# Reshaping an antibody Fv against a DUF721 protein

The starting design is an antibody Fv that sits against a mostly helical surface of a DUF721 domain-containing protein from Cytophagales. All structures and binding effects here are computed, and none has been tested experimentally.

Target sequence: MRKKYEENARSGERSLKSAITEMLNTYNLKRKYDAANVIASWEKLMGKTIANRTGKIFVKKQVLFVEIQSAPLKHELNMSKSKILDIFKREFGEGVVDEVIFM

Starting design: VH: EVQLLESGGGLVQPGGSLRLSCAASGFTFDVHAMSWVRQAPGKGLEWVSSITAVGGRPYYADSVKGRFTISRDNSKNTLYLQMNSLRAEDTAVYYCARDPWGSALEEIGDAVWGQGTTVTVSS VL: QAVLTQPASLSASPGASASLTCTLRSGISVGDKTIYWYQQKPGSPPQYLLRYESDSRKQQGSGVPSRFSGSKDASANAGILLISGLQSEDEADYYCMILGVKYTVFGGGTKLTVL

In silico complex, binder last:
Amino acid sequence: MRKKYEENARSGERSLKSAITEMLNTYNLKRKYDAANVIASWEKLMGKTIANRTGKIFVKKQVLFVEIQSAPLKHELNMSKSKILDIFKREFGEGVVDEVIFM
Amino acid sequence: EVQLLESGGGLVQPGGSLRLSCAASGFTFDVHAMSWVRQAPGKGLEWVSSITAVGGRPYYADSVKGRFTISRDNSKNTLYLQMNSLRAEDTAVYYCARDPWGSALEEIGDAVWGQGTTVTVSS
Amino acid sequence: QAVLTQPASLSASPGASASLTCTLRSGISVGDKTIYWYQQKPGSPPQYLLRYESDSRKQQGSGVPSRFSGSKDASANAGILLISGLQSEDEADYYCMILGVKYTVFGGGTKLTVL
């Protein structure tokens, strides 16, 4: 009797921990999937000329970091940040890319 | 040469359905957002719906939400508009359009329109 | 309020200039918008003319004569299409447009008559 109640209580506690862990894993997988899609879409969305002058691309905490190997192009992209963010927001929805940084 | 060709218009009764198609050629279809824009007789241009290139996200005017469905088949270079629960006020010429998209820095592509297809909703 | 307001009609003489306005609703600044312009002749689909955001961020449509140009009047919160050296073939309806994240908005159009 007492052992069964203790195991049921621990089973319930383990079930809650498992549900929380599964939710966190699903959220993290979605974030990685979204980030990979953003990176893979850079050339399609920005065009070949910009992509040909692009180095490393990565996403951290909904910030898209893009290395641009042309100072004049980097300047023009920095002046167009809000338009670039609107393109990505339209394509992927809210909360995937909140900011872009050209390095 | 960039071309857009609409089809599927016709006469339909109120409450009926039609499916419009737009065949695209002369450009890389799967990297462009596409739109449907309509024009009622003697009236101005009204945006109906758009669909994004990469994510395929649809957007609709309030006047058509829940009745119209935009879709695309990138393997066939074709844009679609499924129109259900048609009303008299949906009577218009429906244009397929490639969205003017991108920055002045990279994608200097003209906005391109088809010739239109006529939808008449009448008893 | 309409998001974009255009006068219903405008008349001008051949050889003169026409200035077509596209006024944005209060609360939407023209300064950060790209204004797209389309021409439509009777019985034809609209044709893209140009887009204008700034002098460094603008684009002329293919085959569109240089006498068509875009600008902005910040004090009027408006985009401007200027057509200089008016020709009879410029008689048409003219639409402005802006592109939002979730929607596209057209102005009501201006009928330009060349007398």
């Amino acid at each position: 009797m007492r052992k069964k109640y203790e195991e049921n209580a621990r089973s319930g506690e383990r079930s809650l921990k498992s549900a929380i862990t599964e939710m966190l894993n699903t959220y993290n997988l979605k974030r990685k999937y979204d980030a990979a899609n953003v990176i893979a879409s850079w050339e399609k969305l920005m065009g070949k000329t910009i992509a040909n002058r692009t180095g490393k691309i990565f996403v951290k905490k909904q910030v898209l970091f893009v290395e641009i190997q042309s100072a004049p192009l980097k300047h023009e992209l920095n002046m167009s940040k809000s338009k670039i963010l609107d393109i990505f927001k339209r394509e992927f929805g809210e909360g995937v890319v909140d900011e872009v940084i050209f390095m | 040469e960039v071309q857009l060709l609409e089809s599927g218009g016709g006469l339909v009764q109120p409450g009926g359905s039609l499916r419009l198609s737009c065949a695209a050629s002369g450009f890389t279809f799967d990297v462009h957002a596409m739109s449907w824009v309509r024009q009622a007789p003697g009236k101005g241009l009204e945006w109906v719906s758009s669909i994004t290139a990469v994510g395929g996200r649809p957007y609709y005017a309030d006047s058509v939400k829940g009745r119209f469905t935009i879709s695309r088949d990138n393997s066939k270079n074709t844009l679609y508009l499924q129109m259900n629960s048609l009303r008299a006020e949906d009577t218009a010429v429906y244009y397929c359009a490639r969205d003017p998209w991108g920055s002045a820095l990279e994608e200097i592509g003209d906005a391109v329109w088809g010739q239109g297809t006529t939808v008449t909703v009448s008893s | 309020q309409a998001v974009l307001t255009q006068p219903a009609s405008l008349s001008a003489s051949p050889g003169a200039s026409a200035s077509l306005t596209c006024t944005l609703r209060s609360g939407i600044s023209v300064g950060d918008k790209t204004i797209y312009w389309y021409q439509q002749k009777p019985g034809s689909p609209p044709q893209y003319l140009l887009r204008y955001e700034s002098d460094s961020r603008k684009q002329q449509g293919s085959g569109v004569p240089s006498r068509f140009s875009g600008s902005k009047d910040a004090s009027a919160n408006a985009g401007i299409l200027l057509i200089s050296g008016l020709q009879s073939e410029d008689e048409a309806d003219y639409y402005c447009m802006i592109l939002g994240v979730k929607y596209t908005v057209f102005g009501g159009g201006t009928k330009l008559t060349v007398l």

Residues are numbered sequentially along each chain. Heavy-chain CDR-H1 meets target K44, CDR-H2 gathers around target R90 and E91, and CDR-H3 reaches target T49, I50, E76 and I87 while forming a salt bridge to R90. The light chain contacts target K83, D86, K89 and R90.

## Heavy-chain W101->K + light-chain R57->K

This candidate scores about level with the start and is set aside. In CDR-H3, lysine trades tryptophan's packing against target I87 for a hydrogen bond to the target K44 backbone. In CDR-L2, lysine hydrogen-bonds to target S80, which arginine only grazes. Gains and losses may cancel.

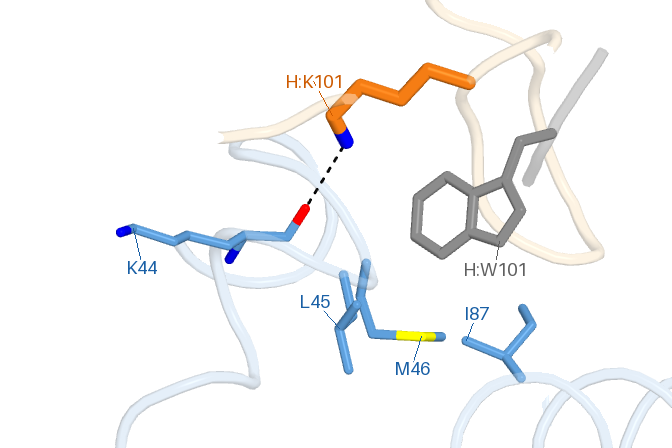
Heavy-chain W101->K near target K44 and I87, with the old side chain gray, the new one orange and target residues blue. Only one of the repeated predictions is pictured each time, with dashes for its possible hydrogen bonds; only those that persist from model to model count as bonds in the text.

## Heavy-chain Y59->D

Predicted affinity falls sharply with Y59->D. The CDR-H2 tyrosine lies against target R90 and hydrogen-bonds to its backbone. Aspartate could complement arginine's charge, but probably lacks the reach and packing surface needed here. The candidate cannot be placed reliably on the target.

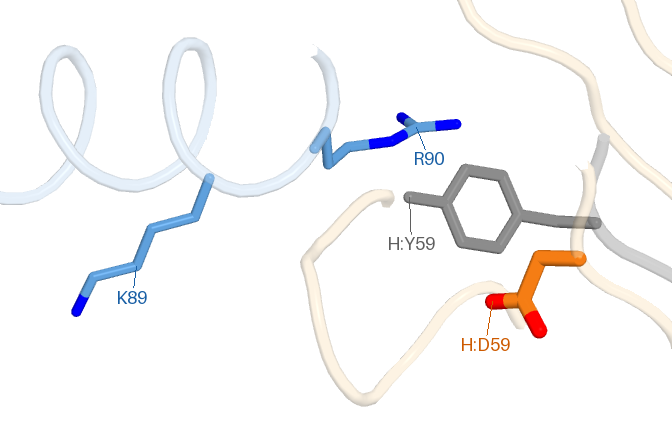
Heavy-chain Y59->D beside target K89 and R90.

## Heavy-chain E107->T

E107->T leaves predicted binding essentially unchanged and is not kept. The CDR-H3 glutamate only brushes target M46 and G47, and threonine finds no lasting contact, suggesting that this position contributes little.

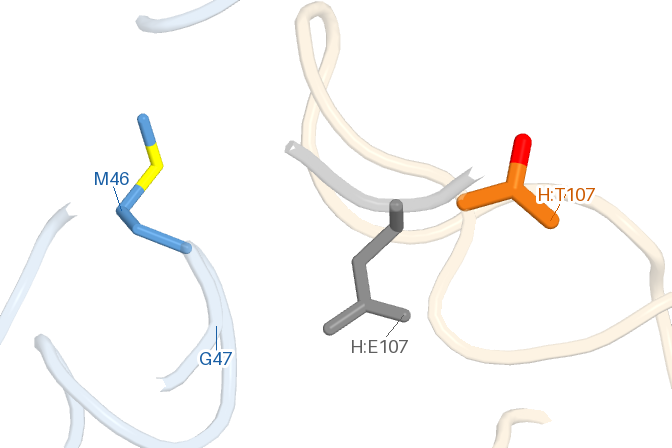
Heavy-chain E107->T near target M46 and G47.

## Heavy-chain V54->K + light-chain E53->W

The pair is predicted to bind worse. The CDR-H2 valine nestles against target S41, K44 and L45, while the CDR-L2 glutamate forms a salt bridge with target K83. Lysine could repel target K44, and tryptophan cannot keep the bridge, but the modeled pose is uncertain and neither substitution can be blamed alone.

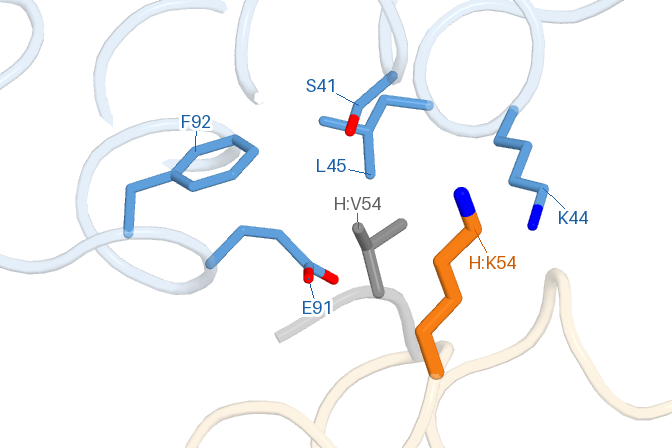
Heavy-chain V54->K, laid onto the earlier design's pose, near target S41, K44 and L45.

## Heavy-chain A53->G + Y59->L

Together these substitutions score about the same as the start, which stays in place. Glycine preserves alanine's backbone hydrogen bond to target E91. Leucine loses tyrosine's hydrogen bond but still rests against target R90, as other bonds to that residue rearrange. Compared with aspartate, this suggests that nonpolar bulk matters at heavy-chain position 59.

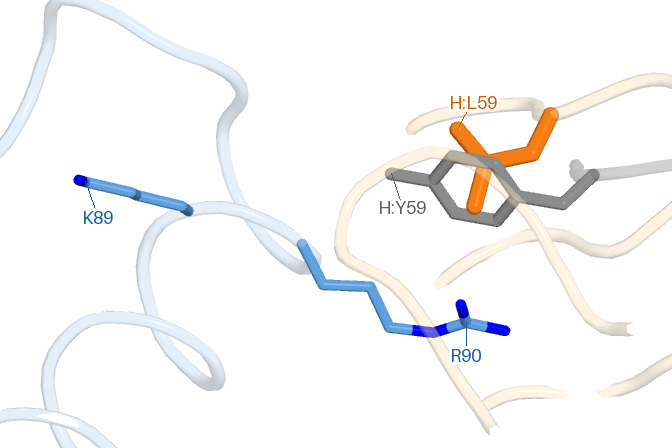
Heavy-chain Y59->L beside target K89 and R90.

## Light-chain E53->L

Predicted affinity holds steady with E53->L, and the substitution is dropped. The salt bridge to target K83 gives way to a glancing contact, so that charge pair appears dispensable.

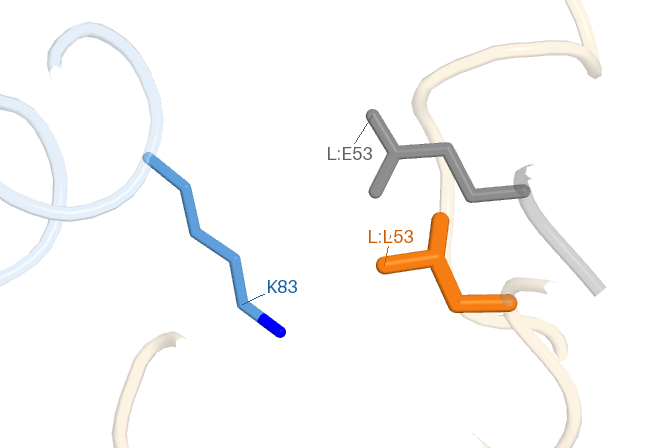
Light-chain E53->L beside target K83.

## Heavy-chain D99->E

D99->E is predicted to bind better and becomes the best design so far. Both acids form a salt bridge from CDR-H3 to target R90, while light-chain G100 and V101 lose their backbone hydrogen bonds to that arginine. The contacts alone do not explain the gain, though glutamate's extra methylene may allow better bridge geometry.

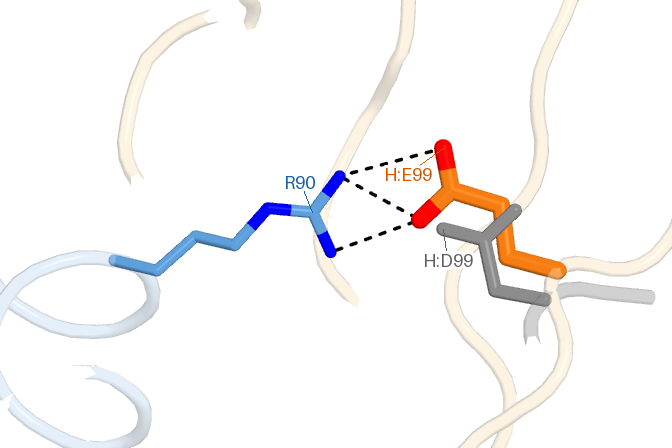
Heavy-chain D99->E beside target R90.

## Light-chain R57->K

On its own, R57->K makes little difference to predicted binding and is not retained. In the best design so far, the arginine hydrogen-bonds to target S80, whereas lysine only skims target M79 and S80. That bond seems to count for little.

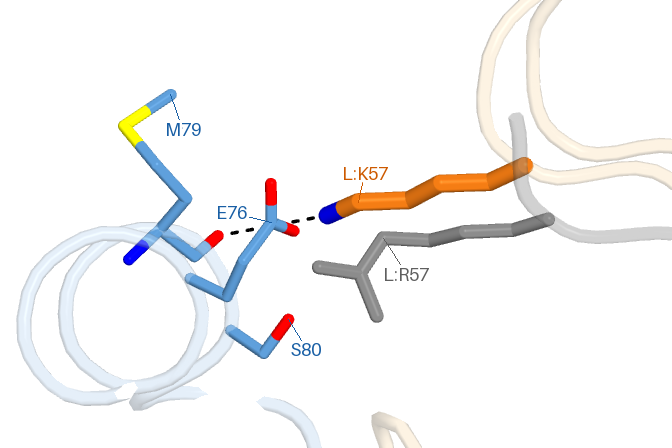
Light-chain R57->K near target E76, M79 and S80.

## Heavy-chain S103->L + light-chain G100->Q

By the model, this candidate is more likely to bind, and both substitutions carry forward. The CDR-H3 serine scarcely reaches target L45 and M46, but leucine packs against target M46, K83 and I84. In CDR-L3, glycine and glutamine alike only graze target R90. Added hydrophobic packing is a plausible cause, although neither change is tested alone.

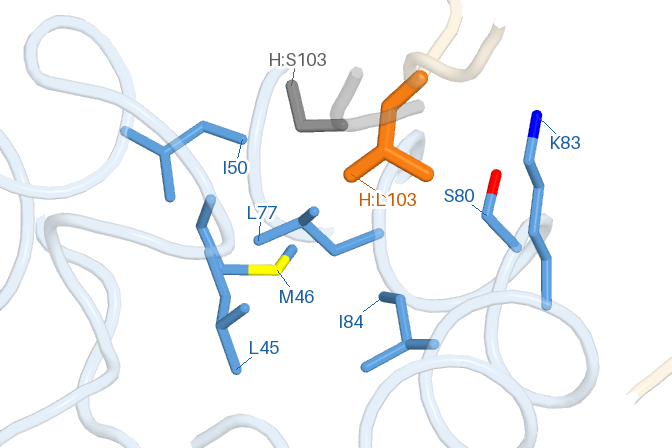
Heavy-chain S103->L among target residues including M46, K83 and I84.

## Heavy-chain E99->D

The reversal E99->D scores below the best design so far, so glutamate stays. The salt bridge to target R90 survives, though light-chain V101 loses its backbone bond to that residue. The longer acid is now favored in two backgrounds, supporting the idea that reach matters as well as charge.

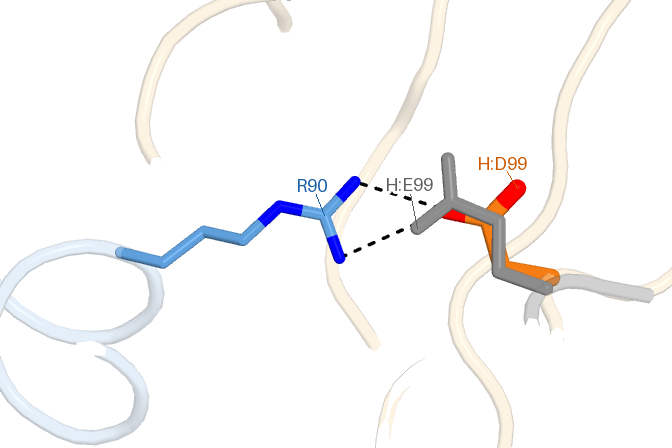
Heavy-chain E99->D beside target R90.

## Heavy-chain S50->Q

With S50->Q, the design is predicted to bind far worse. Glutamine hydrogen-bonds to target R90, where the CDR-H2 serine makes only faint contact, but heavy-chain E99 loses its salt bridge. The larger side chain seems to displace a more valuable partner.

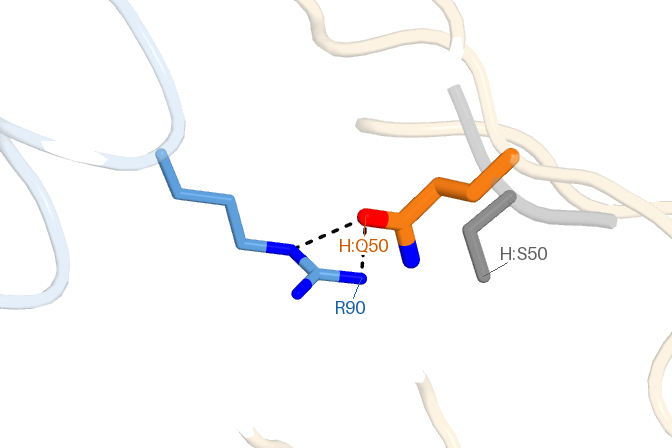
Heavy-chain S50->Q beside target R90.

## Heavy-chain G55->T

Predicted affinity rises with G55->T, and it is kept. Glycine offers only a backbone hydrogen bond to target E91. Threonine retains it, adds hydrogen bonds to E91's side chain and backbone, and packs against target E91 and F92. Its hydroxyl and methyl groups apparently suit this mixed surface well enough to outweigh the E91 contacts lost by heavy-chain A53 and R57.

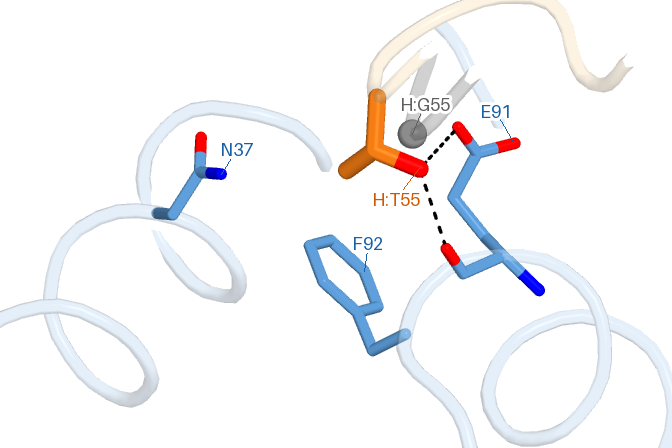
Heavy-chain G55->T near target N37, E91 and F92.

## Heavy-chain V31->Y + T52->H

This pair scores far below the best design so far. The CDR-H1 valine leans on target K44, while the CDR-H2 threonine fits against target R90 and E91 and hydrogen-bonds to the latter. Either new ring might crowd the interface, but with no dependable pose the cause remains open.

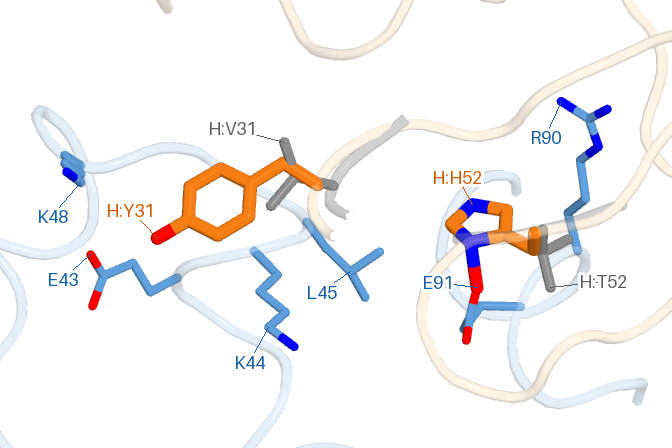
Heavy-chain V31->Y + T52->H near target K44, R90 and E91.

## Heavy-chain L105->N

The model finds L105->N about as likely to bind, so leucine remains. Its packing against target I50 and E76 disappears, and asparagine makes no persistent contact. This part of CDR-H3 appears to add little.

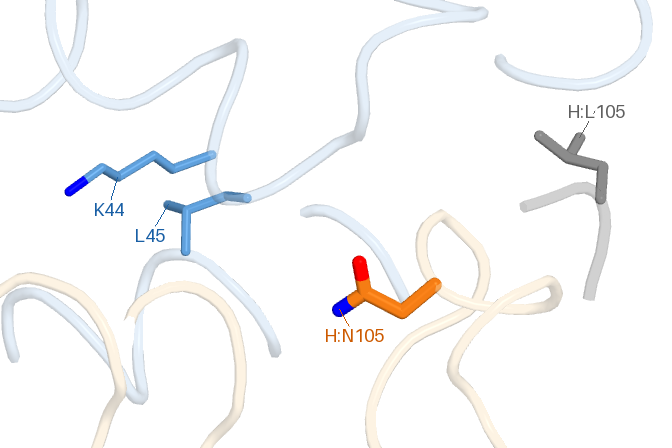
Heavy-chain L105->N, with the old binder laid onto the new pose and target K44 and L45 drawn.

## Heavy-chain W101->K

W101->K scores above the best design so far and is carried forward. Tryptophan packs against target D86, I87 and R90, whereas lysine merely brushes target K44. Heavy-chain A53 regains its backbone bond to target E91, but the contacts do not clearly explain the gain. The same substitution is neutral when paired with light-chain R57->K in the starting design, so its value may depend on the surrounding sequence.

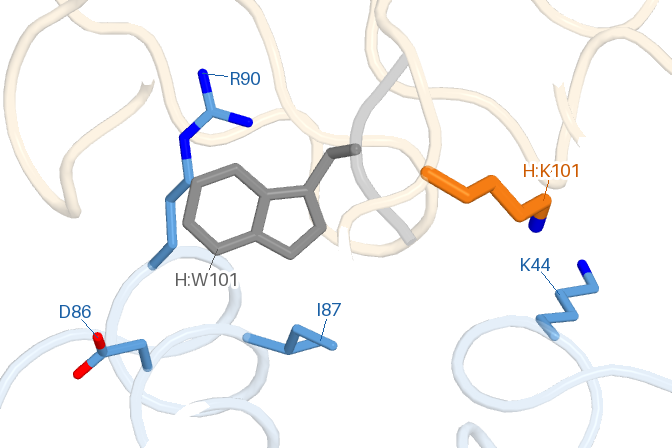
Heavy-chain W101->K near target K44, D86, I87 and R90.

## Heavy-chain T55->D

T55->D makes binding less likely, by the model. Aspartate gains a hydrogen bond to target N37 and still contacts target F92, but loses threonine's extra bonds to target E91. It also puts a negative charge beside that glutamate, probably causing repulsion.

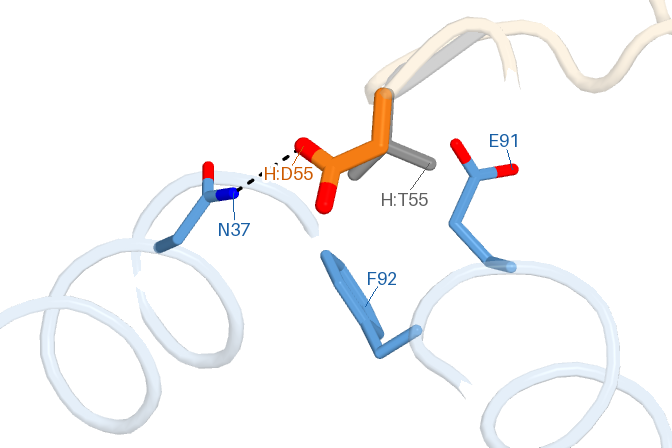
Heavy-chain T55->D near target N37, E91 and F92.

## Heavy-chain T52->K

Predicted affinity drops steeply with T52->K. Lysine still lies against target R90 and E91, but loses threonine's hydrogen bond to E91 and brings a positive charge close to R90. Heavy-chain S50 and E99 both lose their bonds to that arginine, suggesting that charge, bulk or both disrupt the site.

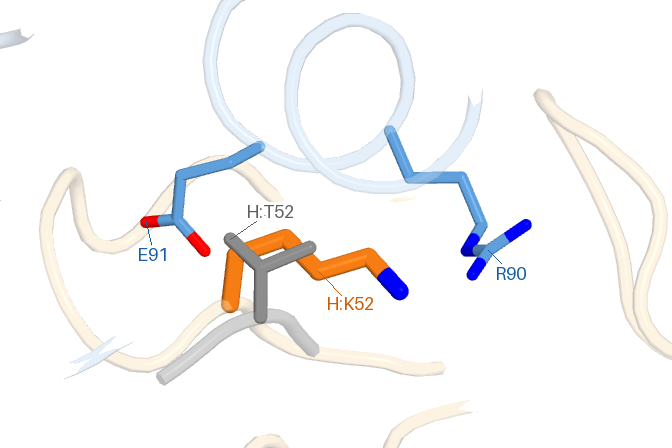
Heavy-chain T52->K beside target R90 and E91.

## Heavy-chain G55->T + D99->E + W101->K + S103->L + light-chain G100->Q

The best design overall combines these substitutions. It is predicted to bind far better than the start, with a confidently modeled interface.

Final design: VH: EVQLLESGGGLVQPGGSLRLSCAASGFTFDVHAMSWVRQAPGKGLEWVSSITAVTGRPYYADSVKGRFTISRDNSKNTLYLQMNSLRAEDTAVYYCAREPKGLALEEIGDAVWGQGTTVTVSS VL: QAVLTQPASLSASPGASASLTCTLRSGISVGDKTIYWYQQKPGSPPQYLLRYESDSRKQQGSGVPSRFSGSKDASANAGILLISGLQSEDEADYYCMILQVKYTVFGGGTKLTVL

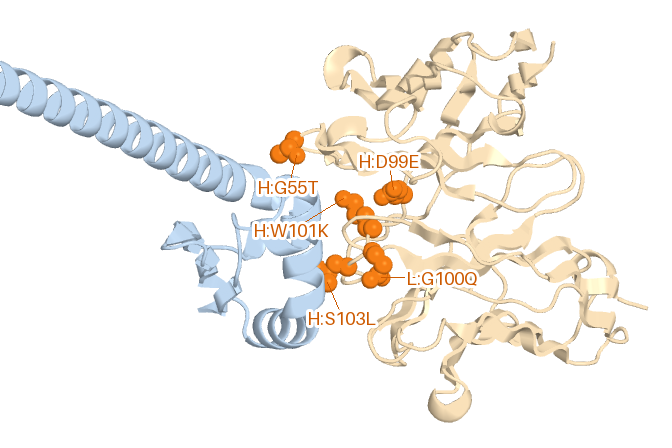
The final complex, with the target pale blue, the binder pale orange and side chains that differ from the start as orange spheres.

## What this target wants

The predictions favor an interface centered on target R90 and E91. Around R90, they prefer glutamate to aspartate at heavy-chain 99, small hydroxyl side chains at heavy-chain 50 and 52, and a packing residue such as tyrosine at heavy-chain 59. Target E91 suits the CDR-H2 backbone together with threonine at heavy-chain 55.

Farther out, the favored design keeps heavy-chain V54 against target K44 and L45 and places heavy-chain L103 against target M46 and I84, though the evidence for both comes from paired substitutions. In this setting, lysine is preferred to tryptophan at heavy-chain 101. Heavy-chain 105 and 107 and light-chain 53 and 57 each tolerate the single substitution tried.

The predictions argue against like charges beside target R90 or E91, aspartate at heavy-chain 59, and larger neighbors that break the salt bridge between heavy-chain E99 and target R90, even when they offer a hydrogen bond in return.